Mutational analysis of a minibinder against a Paenibacillaceae thioesterase

The starting design was a 65-residue minibinder, modelled with its second and third helices lying against a thioesterase from Paenibacillaceae.

Target sequence: MTQEEKQTQLRWYGAPLRVRYQESDQMGVVYHANYLNWFEIGRTEMIRQAGFNYRSMEDRGVLLPVIEINAKYASPARYDDLVTIYTAITDFSRLRLNYTYEVRRVTDEEHQNNVGKVWTEADTLPGELLVTGSTRHVWLNTDWKPVRLDQALPELYTALRSAFTGGEGQKS

Starting binder sequence: SPNMIEPLPAEIKSNPEVRRRYLESYLRILKAIENAEEEGLISKEDAEELARDIKELLRKHFGLF

This is the structural model for those sequences.
């Protein structure tokens, strides 16, 4: 079984931000905890680009808490850097949703060129790699019990399946 | 400092309060999976799949199961 046959077409979405003073230490280096917040910004913005938002999902009884977070730090982000949080769904099913992230420092030109883009190859993501990461999530109802998304909110399930996965869901 | 960036899993393991919260969350989710199956919200097969994933995380991070 080769990875090339199953995972060549992740769809990456960008969420830009400029690193703020309060996100960094006295030397201008971003605190580790802020990368978790940036991952959240990335996935929240990705869902919004698909026509949904977390408030409407929660109002309809569906929650998506994080059950695992991983990050690898290659280089620090610094105060006033322009960064993009690239987010892609790596695994999607009626039971779970998993994301991968790349945080990259970008130039002003790269930032402007990124507007509205979706990338299908990770080696084409603009910018200098700073952080990679992943999060794993489970679909829950408001009583914090696992639910099947395809039953609980079928239109979200359909939209996410068609818009983000490129056909590489976790299902057999 | 450029060395202030650390892997989150290692940092989580070294902080007793964070570690305890994660352990409690995983155990709560295992119980929730069992309850959801009993209530018909997910099938037995789906419950087994999710439980395996949570038990894998417990094994990976806490040496349990």
């Amino acid at each position: 079984m080769t990875q090339e046959e199953k995972q060549t077409q992740l769809r990456w979405y960008g969420a830009p931000l400029r690193v703020r003073y309060q996100e960094s230490d006295q030397m201008g280096v971003v605190y580790h905890a802020n990368y978790l917040n940036w991952f959240e910004i990335g996935r929240t913005e990705m869902i919004r680009q698909a026509g949904f938002n977390y408030r409407s999902m929660e109002d309809r009884g569906v929650l998506l808490p994080v059950i695992e977070i991983n990050a690898k730090y290659a280089s620090p982000a610094r105060y006033d850097d322009l960064v993009t949080i690239y987010t892609a769904i790596t695994d999607f099913s009626r039971l779970r949703l998993n994301y991968t992230y790349e945080v990259r420092r970008v130039t002003d030109e790269e930032h402007q060129n990124n507007v509205g883009k979706v990338w299908t190859e990770a080696d084409t993501l603009p910018g200098e790699l700073l952080v990679t990461g992943s999060t794993r999530h489970v679909w829950l109802n408001t009583d914090w019990k696992p639910v099947r998304l395809d039953q609980a909110l079928p239109e979200l399930y359909t939209a996410l399946r068609s818009a983000f996965t490129g056909g590489e869901g976790q299902k057999s | 400092s450029p060395n202030m960036i650390e892997p989150l899993p290692a940092e989580i393991k070294s902080n007793p309060e964070v570690r305890r919260r994660y352990l409690e969350s995983y155990l709560r989710i295992l119980k929730a999976i069992e309850n959801a199956e009993e209530e018909g919200l997910i099938s037995k097969e789906d419950a087994e799949e999710l439980a395996r994933d949570i038990k894998e995380l417990l094994r990976k991070h806490f040496g349990l199961f």

Binder residues Ile33, Ala36, Ile42 and Leu50 gathered around Pro146 in a target loop, while binder Tyr26 and Leu57 rested on the target strand carrying Ile67. Salt bridges joined binder Glu39, Asp46, Asp53 and Lys60 to target Lys145, Arg94, Arg96 and Glu68, respectively. All structures, gains, losses and neutral results here were computed rather than measured. Each round mutated the template, meaning the best design so far, and was compared with it.

Round 1 tested p.Leu41Met in the loop between helices 2 and 3, where leucine lay against target Lys145. The variant was a poorer predicted binder and was set aside. Methionine only grazed the target, the binder shifted, and its Glu39 no longer packed against Lys145. The cost may have come from this rearrangement.

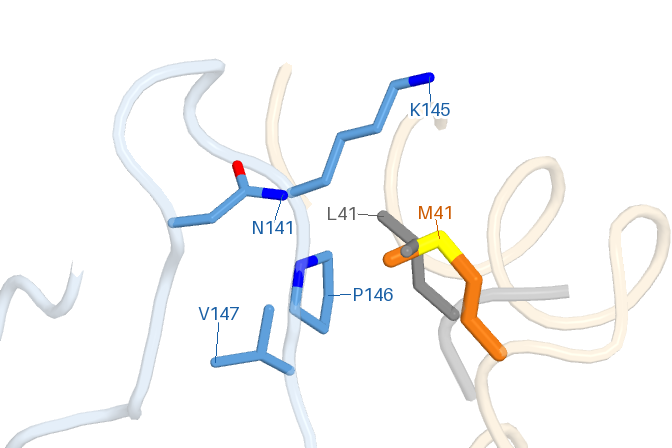
The p.Leu41Met site, with the old side chain gray, the new one orange, and target Asn141, Lys145, Pro146 and Val147 blue. Throughout, dashed lines are the polar contacts of just the one model drawn; the text follows the consensus of the predictions, so the two can differ.

Round 2 made p.Pro7Ala in the N-terminal loop, where proline had no lasting target contact. The mutation was predicted to be tolerated, without benefit, and was not kept. Alanine reached target Glu68 and Ile69, but added loop flexibility perhaps offset these contacts.

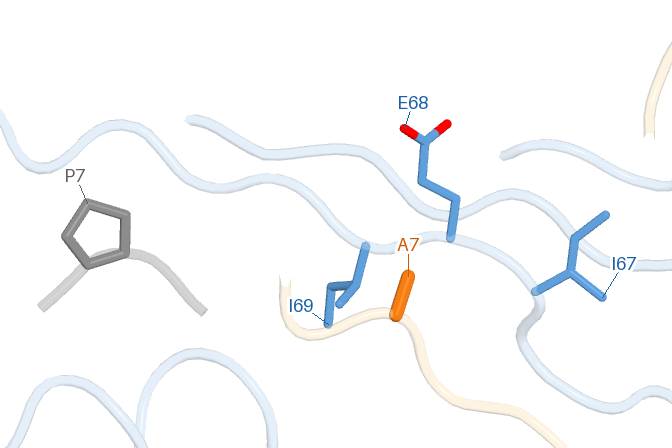
Mutation p.Pro7Ala near target Ile67, Glu68 and Ile69, with the old binder superimposed on the new pose.

Round 3 moved next door with p.Glu6Ala, replacing a glutamate that also lacked a steady partner. This was predicted to stabilize the complex, and the variant became the template. Alanine settled against target Val66, Ile67 and Glu68. A small, uncharged residue could probably approach this strand, with its acidic Glu68, more easily.

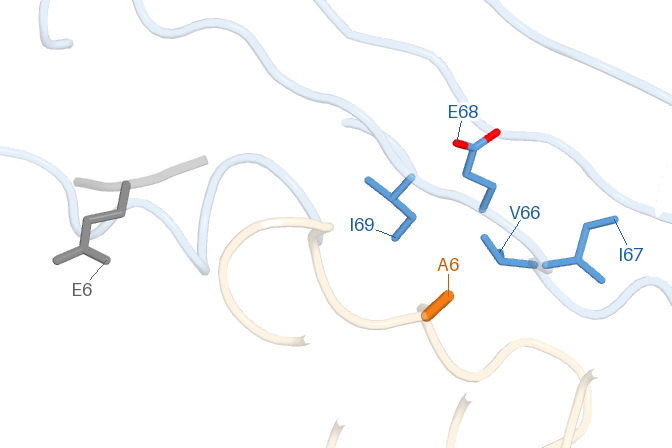
Mutation p.Glu6Ala along target Val66 to Ile69, with the old binder superimposed on the new pose.

Round 4 introduced p.Ile29Leu in helix 2, where isoleucine brushed target Ile67. The result was a better predicted binder and was carried forward. Leucine touched Ile67 just as lightly, so the contacts did not explain the gain. Its greater preference for helices may have contributed.

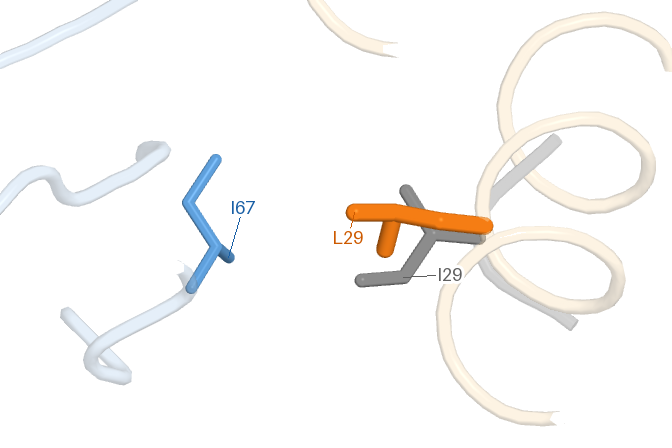
Mutation p.Ile29Leu beside target Ile67.

Round 5 tried p.His61Tyr in helix 3, where histidine leaned on target Glu68 and hydrogen-bonded to it. Predicted binding was essentially unchanged, and the template kept histidine. Tyrosine reproduced both interactions, suggesting that either polar ring could serve, although some contacts shifted elsewhere.

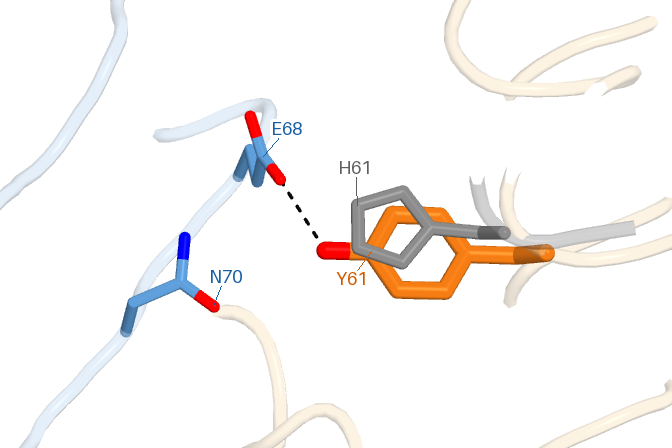
Mutation p.His61Tyr with target Glu68 and Asn70.

Round 6 placed p.Ala32Ser in helix 2, where alanine skimmed target Trp144, Lys145 and Pro146. The mutation was predicted to be neutral and was not adopted. Serine formed a hydrogen bond to the Trp144 backbone, which may only have repaid the cost of taking its hydroxyl out of water.

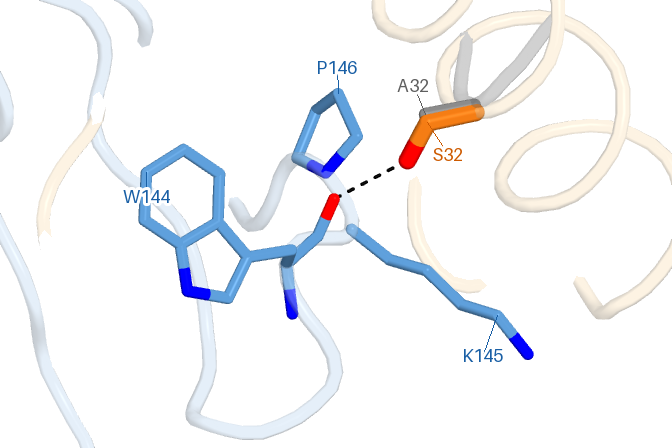
Mutation p.Ala32Ser facing target Trp144, Lys145 and Pro146.

Round 7 changed the same lightly engaged alanine with p.Ala32Trp. This was predicted to destabilize the complex, so alanine stayed. The new ring lay against target Trp144, but binder Met4 lost both its contact with Trp144 and its backbone hydrogen bond to target Val66. The bulky ring plausibly displaced the N-terminal loop.

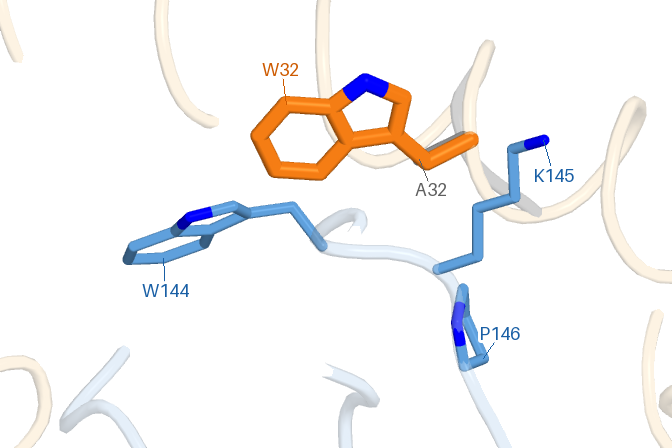
Mutation p.Ala32Trp facing target Trp144, Lys145 and Pro146.

Round 8 tested p.Leu50Asp in helix 3, where leucine packed against target Leu95 and Pro146. It was predicted to be severely damaging and was dropped. The binder could no longer be placed reliably on the target. Putting a charge against this nonpolar patch was the likely cause.

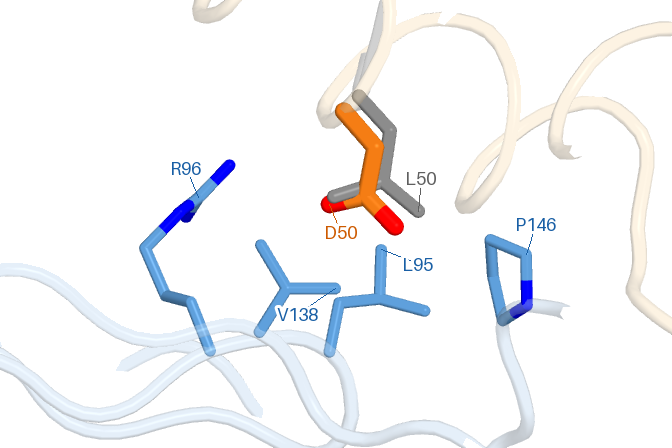
Variant p.Leu50Asp overlaid on the template pose, with target Leu95, Arg96, Val138 and Pro146.

Round 9 combined p.Asp46Met/p.Glu49Val in helix 3. In the template, Asp46 formed salt bridges with target Arg94 and Arg148, while Glu49 paired with target Arg96 and lay near the like-charged target Glu4. Both also touched target Leu95. The variant was a far poorer predicted binder and was discarded. No dependable binding arrangement emerged. Removing acids from an arginine-rich surface was a reasonable explanation, but the two effects could not be separated.

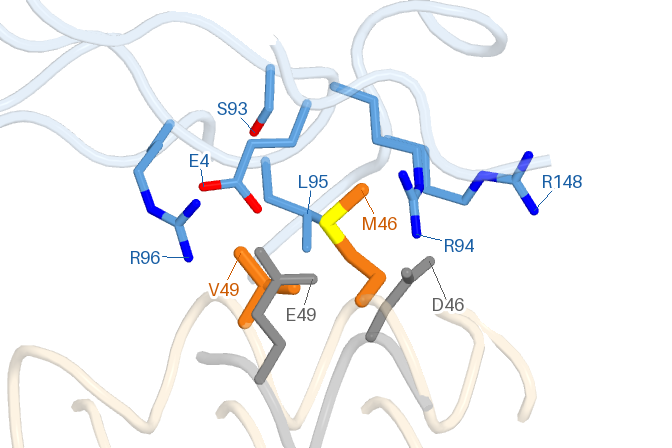
Variant p.Asp46Met/p.Glu49Val overlaid on the template pose, with target Glu4, Arg94, Leu95, Arg96 and Arg148.

Round 10 altered the arginine-paired aspartate alone, with p.Asp46Phe. The mutation was predicted to be damaging and was not retained. Phenylalanine packed against target Arg94, Leu95 and Arg148, and the binder's N-terminal loop shifted along target Val66. Packing apparently could not replace the lost salt bridges.

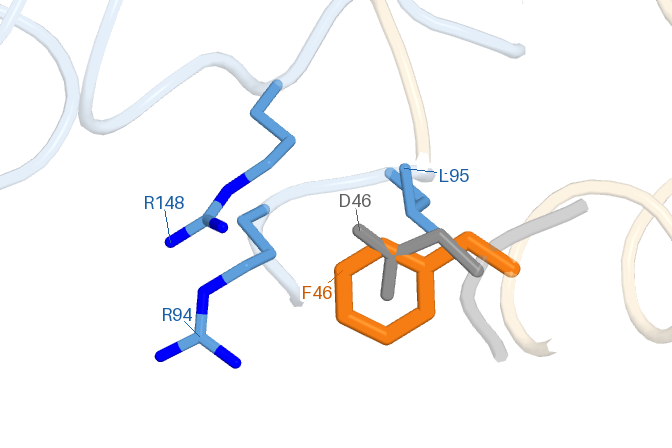
Mutation p.Asp46Phe among target Arg94, Leu95 and Arg148.

Round 11 made p.Glu39Arg in helix 2, where glutamate formed a salt bridge with target Lys145. It was predicted to destabilize the complex, and the template stood. Arginine put a positive charge beside the lysine, probably turning attraction into repulsion. A new bridge from binder Glu56 to target Arg136 did not make up the difference.

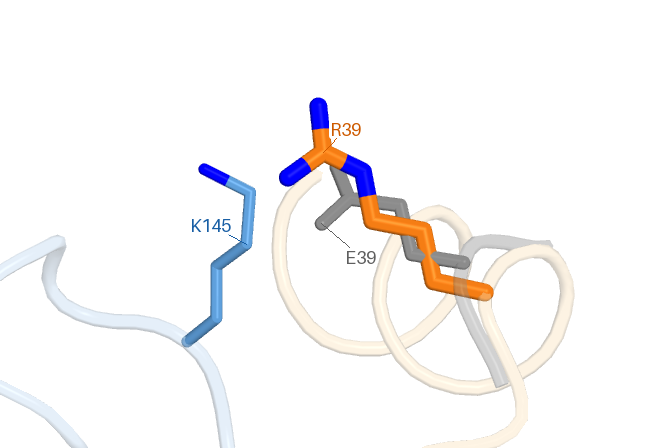
Mutation p.Glu39Arg beside target Lys145.

Round 12 introduced p.Ile42Trp in the loop before helix 3, where isoleucine sat on target Pro146 and Val147. This gave a much poorer predicted binder, which was set aside. Tryptophan additionally reached target Leu95 and Arg148, but binder Ala36, Glu39 and Leu41 lost their packing around Lys145 and Pro146. The ring seemed to wedge its neighbors away from the target.

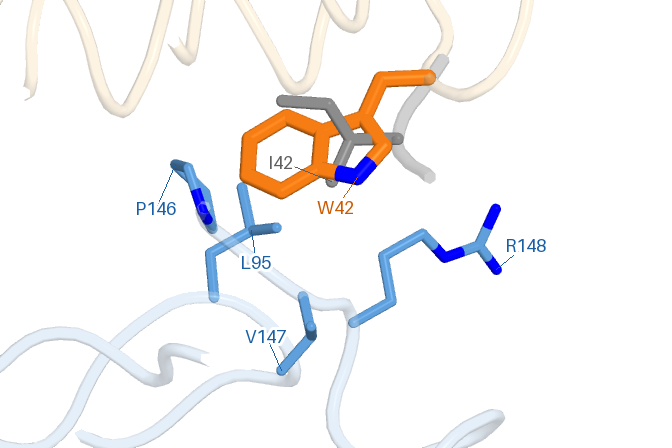
Mutation p.Ile42Trp with target Leu95, Pro146, Val147 and Arg148.

Round 13 tried p.Ser1Lys at the binder's N terminus, where serine made glancing contact with target Glu58. The mutation was predicted to be tolerated but brought no gain, so serine remained. Lysine found no stable partner, consistent with a mobile chain end.

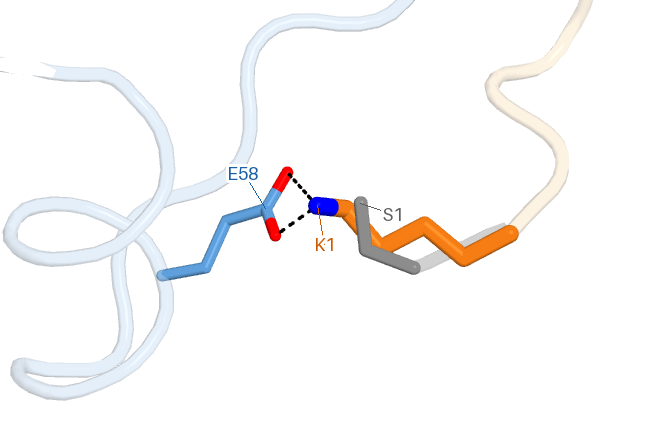
Mutation p.Ser1Lys with target Glu58.

Round 14 paired p.Asp46Tyr/p.Asp53Leu in helix 3, where Asp46 bridged to target Arg94 and Arg148, and Asp53 to target Arg96. The pair was predicted to destabilize the complex greatly and was dropped. The binder's position became too uncertain to assign contacts. Lost charge pairing was again the likely reason, though neither mutation was tested alone.

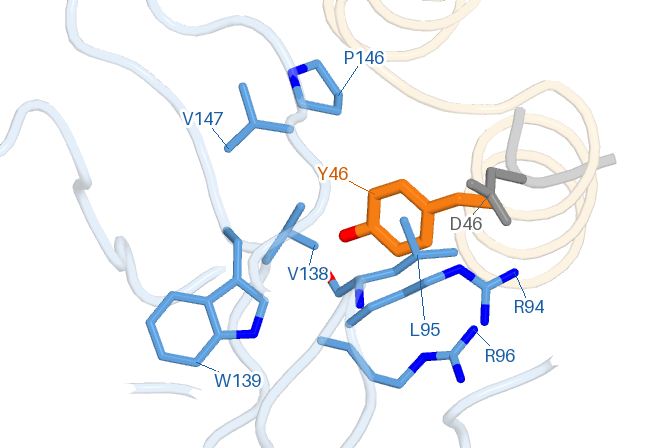
The p.Asp46Tyr site overlaid on the template pose, with target residues including Arg94, Leu95, Arg96 and Pro146.

Round 15 applied p.Ile42Met to the isoleucine on target Pro146 and Val147. The variant was a poorer predicted binder and was not kept. Methionine preserved both contacts and added target Arg148, so the contacts alone offered no explanation. Taken with the tryptophan result, this suggested a preference for a compact, branched side chain.

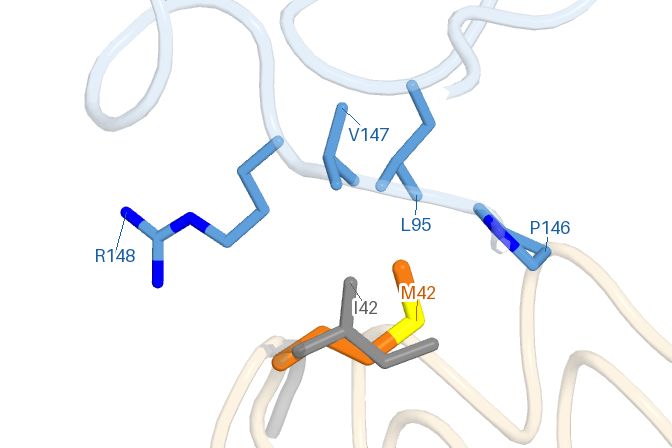
Mutation p.Ile42Met with target Leu95, Pro146, Val147 and Arg148.

Round 16 combined p.Tyr26Leu/p.Asn35Glu in helix 2. Tyr26 lay on target Ile67 and hydrogen-bonded to its backbone, while Asn35 just reached target Lys145. The combination was predicted to be advantageous and became the template. Glu35 formed a salt bridge with Lys145, whereas Leu26 only grazed Ile67, and binder His61 lost its hydrogen bond to target Glu68. The new charge pair may have outweighed these losses, but neither mutation could be credited separately.

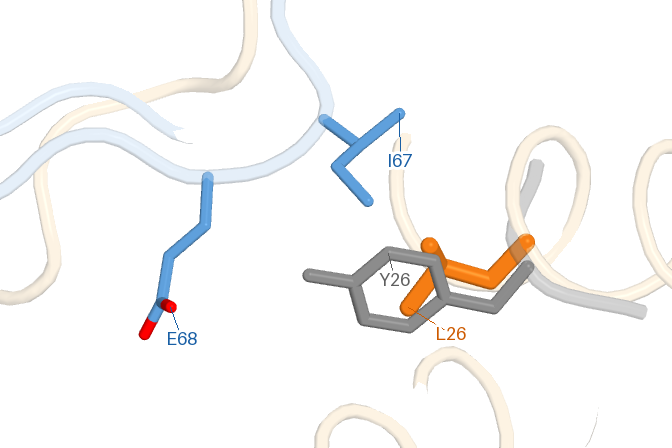
The p.Tyr26Leu site with target Ile67 and Glu68.

Round 17 tested p.Leu41Gly at the loop leucine resting on target Lys145. Predicted binding stayed about the same, as did the template. Glycine made only faint contact with target Arg148, and the N-terminal contacts rearranged. Leucine thus seemed dispensable in this template, hinting that methionine's earlier cost involved more than its removal.

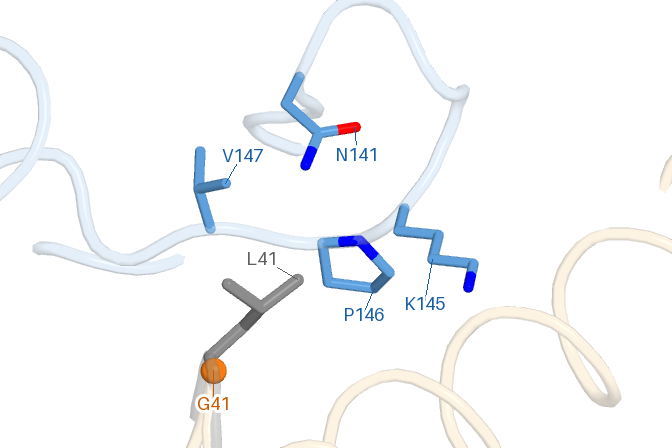
Mutation p.Leu41Gly with target Asn141, Lys145, Pro146 and Val147.

The best design overall was the round 16 variant, carrying p.Glu6Ala/p.Tyr26Leu/p.Ile29Leu/p.Asn35Glu. It was a far better predicted binder than the start, with a confidently modelled interface.

Final binder sequence: SPNMIAPLPAEIKSNPEVRRRYLESLLRLLKAIEEAEEEGLISKEDAEELARDIKELLRKHFGLF

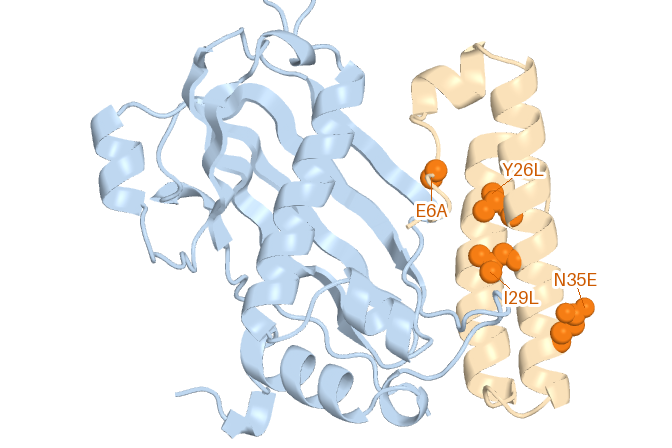
The final complex, with the target pale blue, the binder pale orange and side chains that differ from the start as orange spheres.

The predictions favored a nonpolar core around target Leu95 and Pro146, supplied by binder Ile33, Ala36, Ile42 and Leu50, with acids along its border. Binder Glu35 and Glu39 met target Lys145, while binder Asp46, Glu49, Asp53 and Glu56 faced target Arg94, Arg96 and Arg136. Along target Val66 to Glu68, they favored a small, uncharged residue at binder position 6, whose backbone joined that of Met4 in hydrogen-bonding to Val66. Leucine was preferred at position 29, and Leu26 with Glu35 as a pair.

The predictions argued against a charge at binder position 50, a positive residue at 39, and removing the helix 3 acids, of which only Asp46 was tested alone. They also disfavored tryptophan at 32 or 42 and methionine at 41 or 42. On this target, matched charges and side chains sized to the available space appeared to matter more than additional contacts.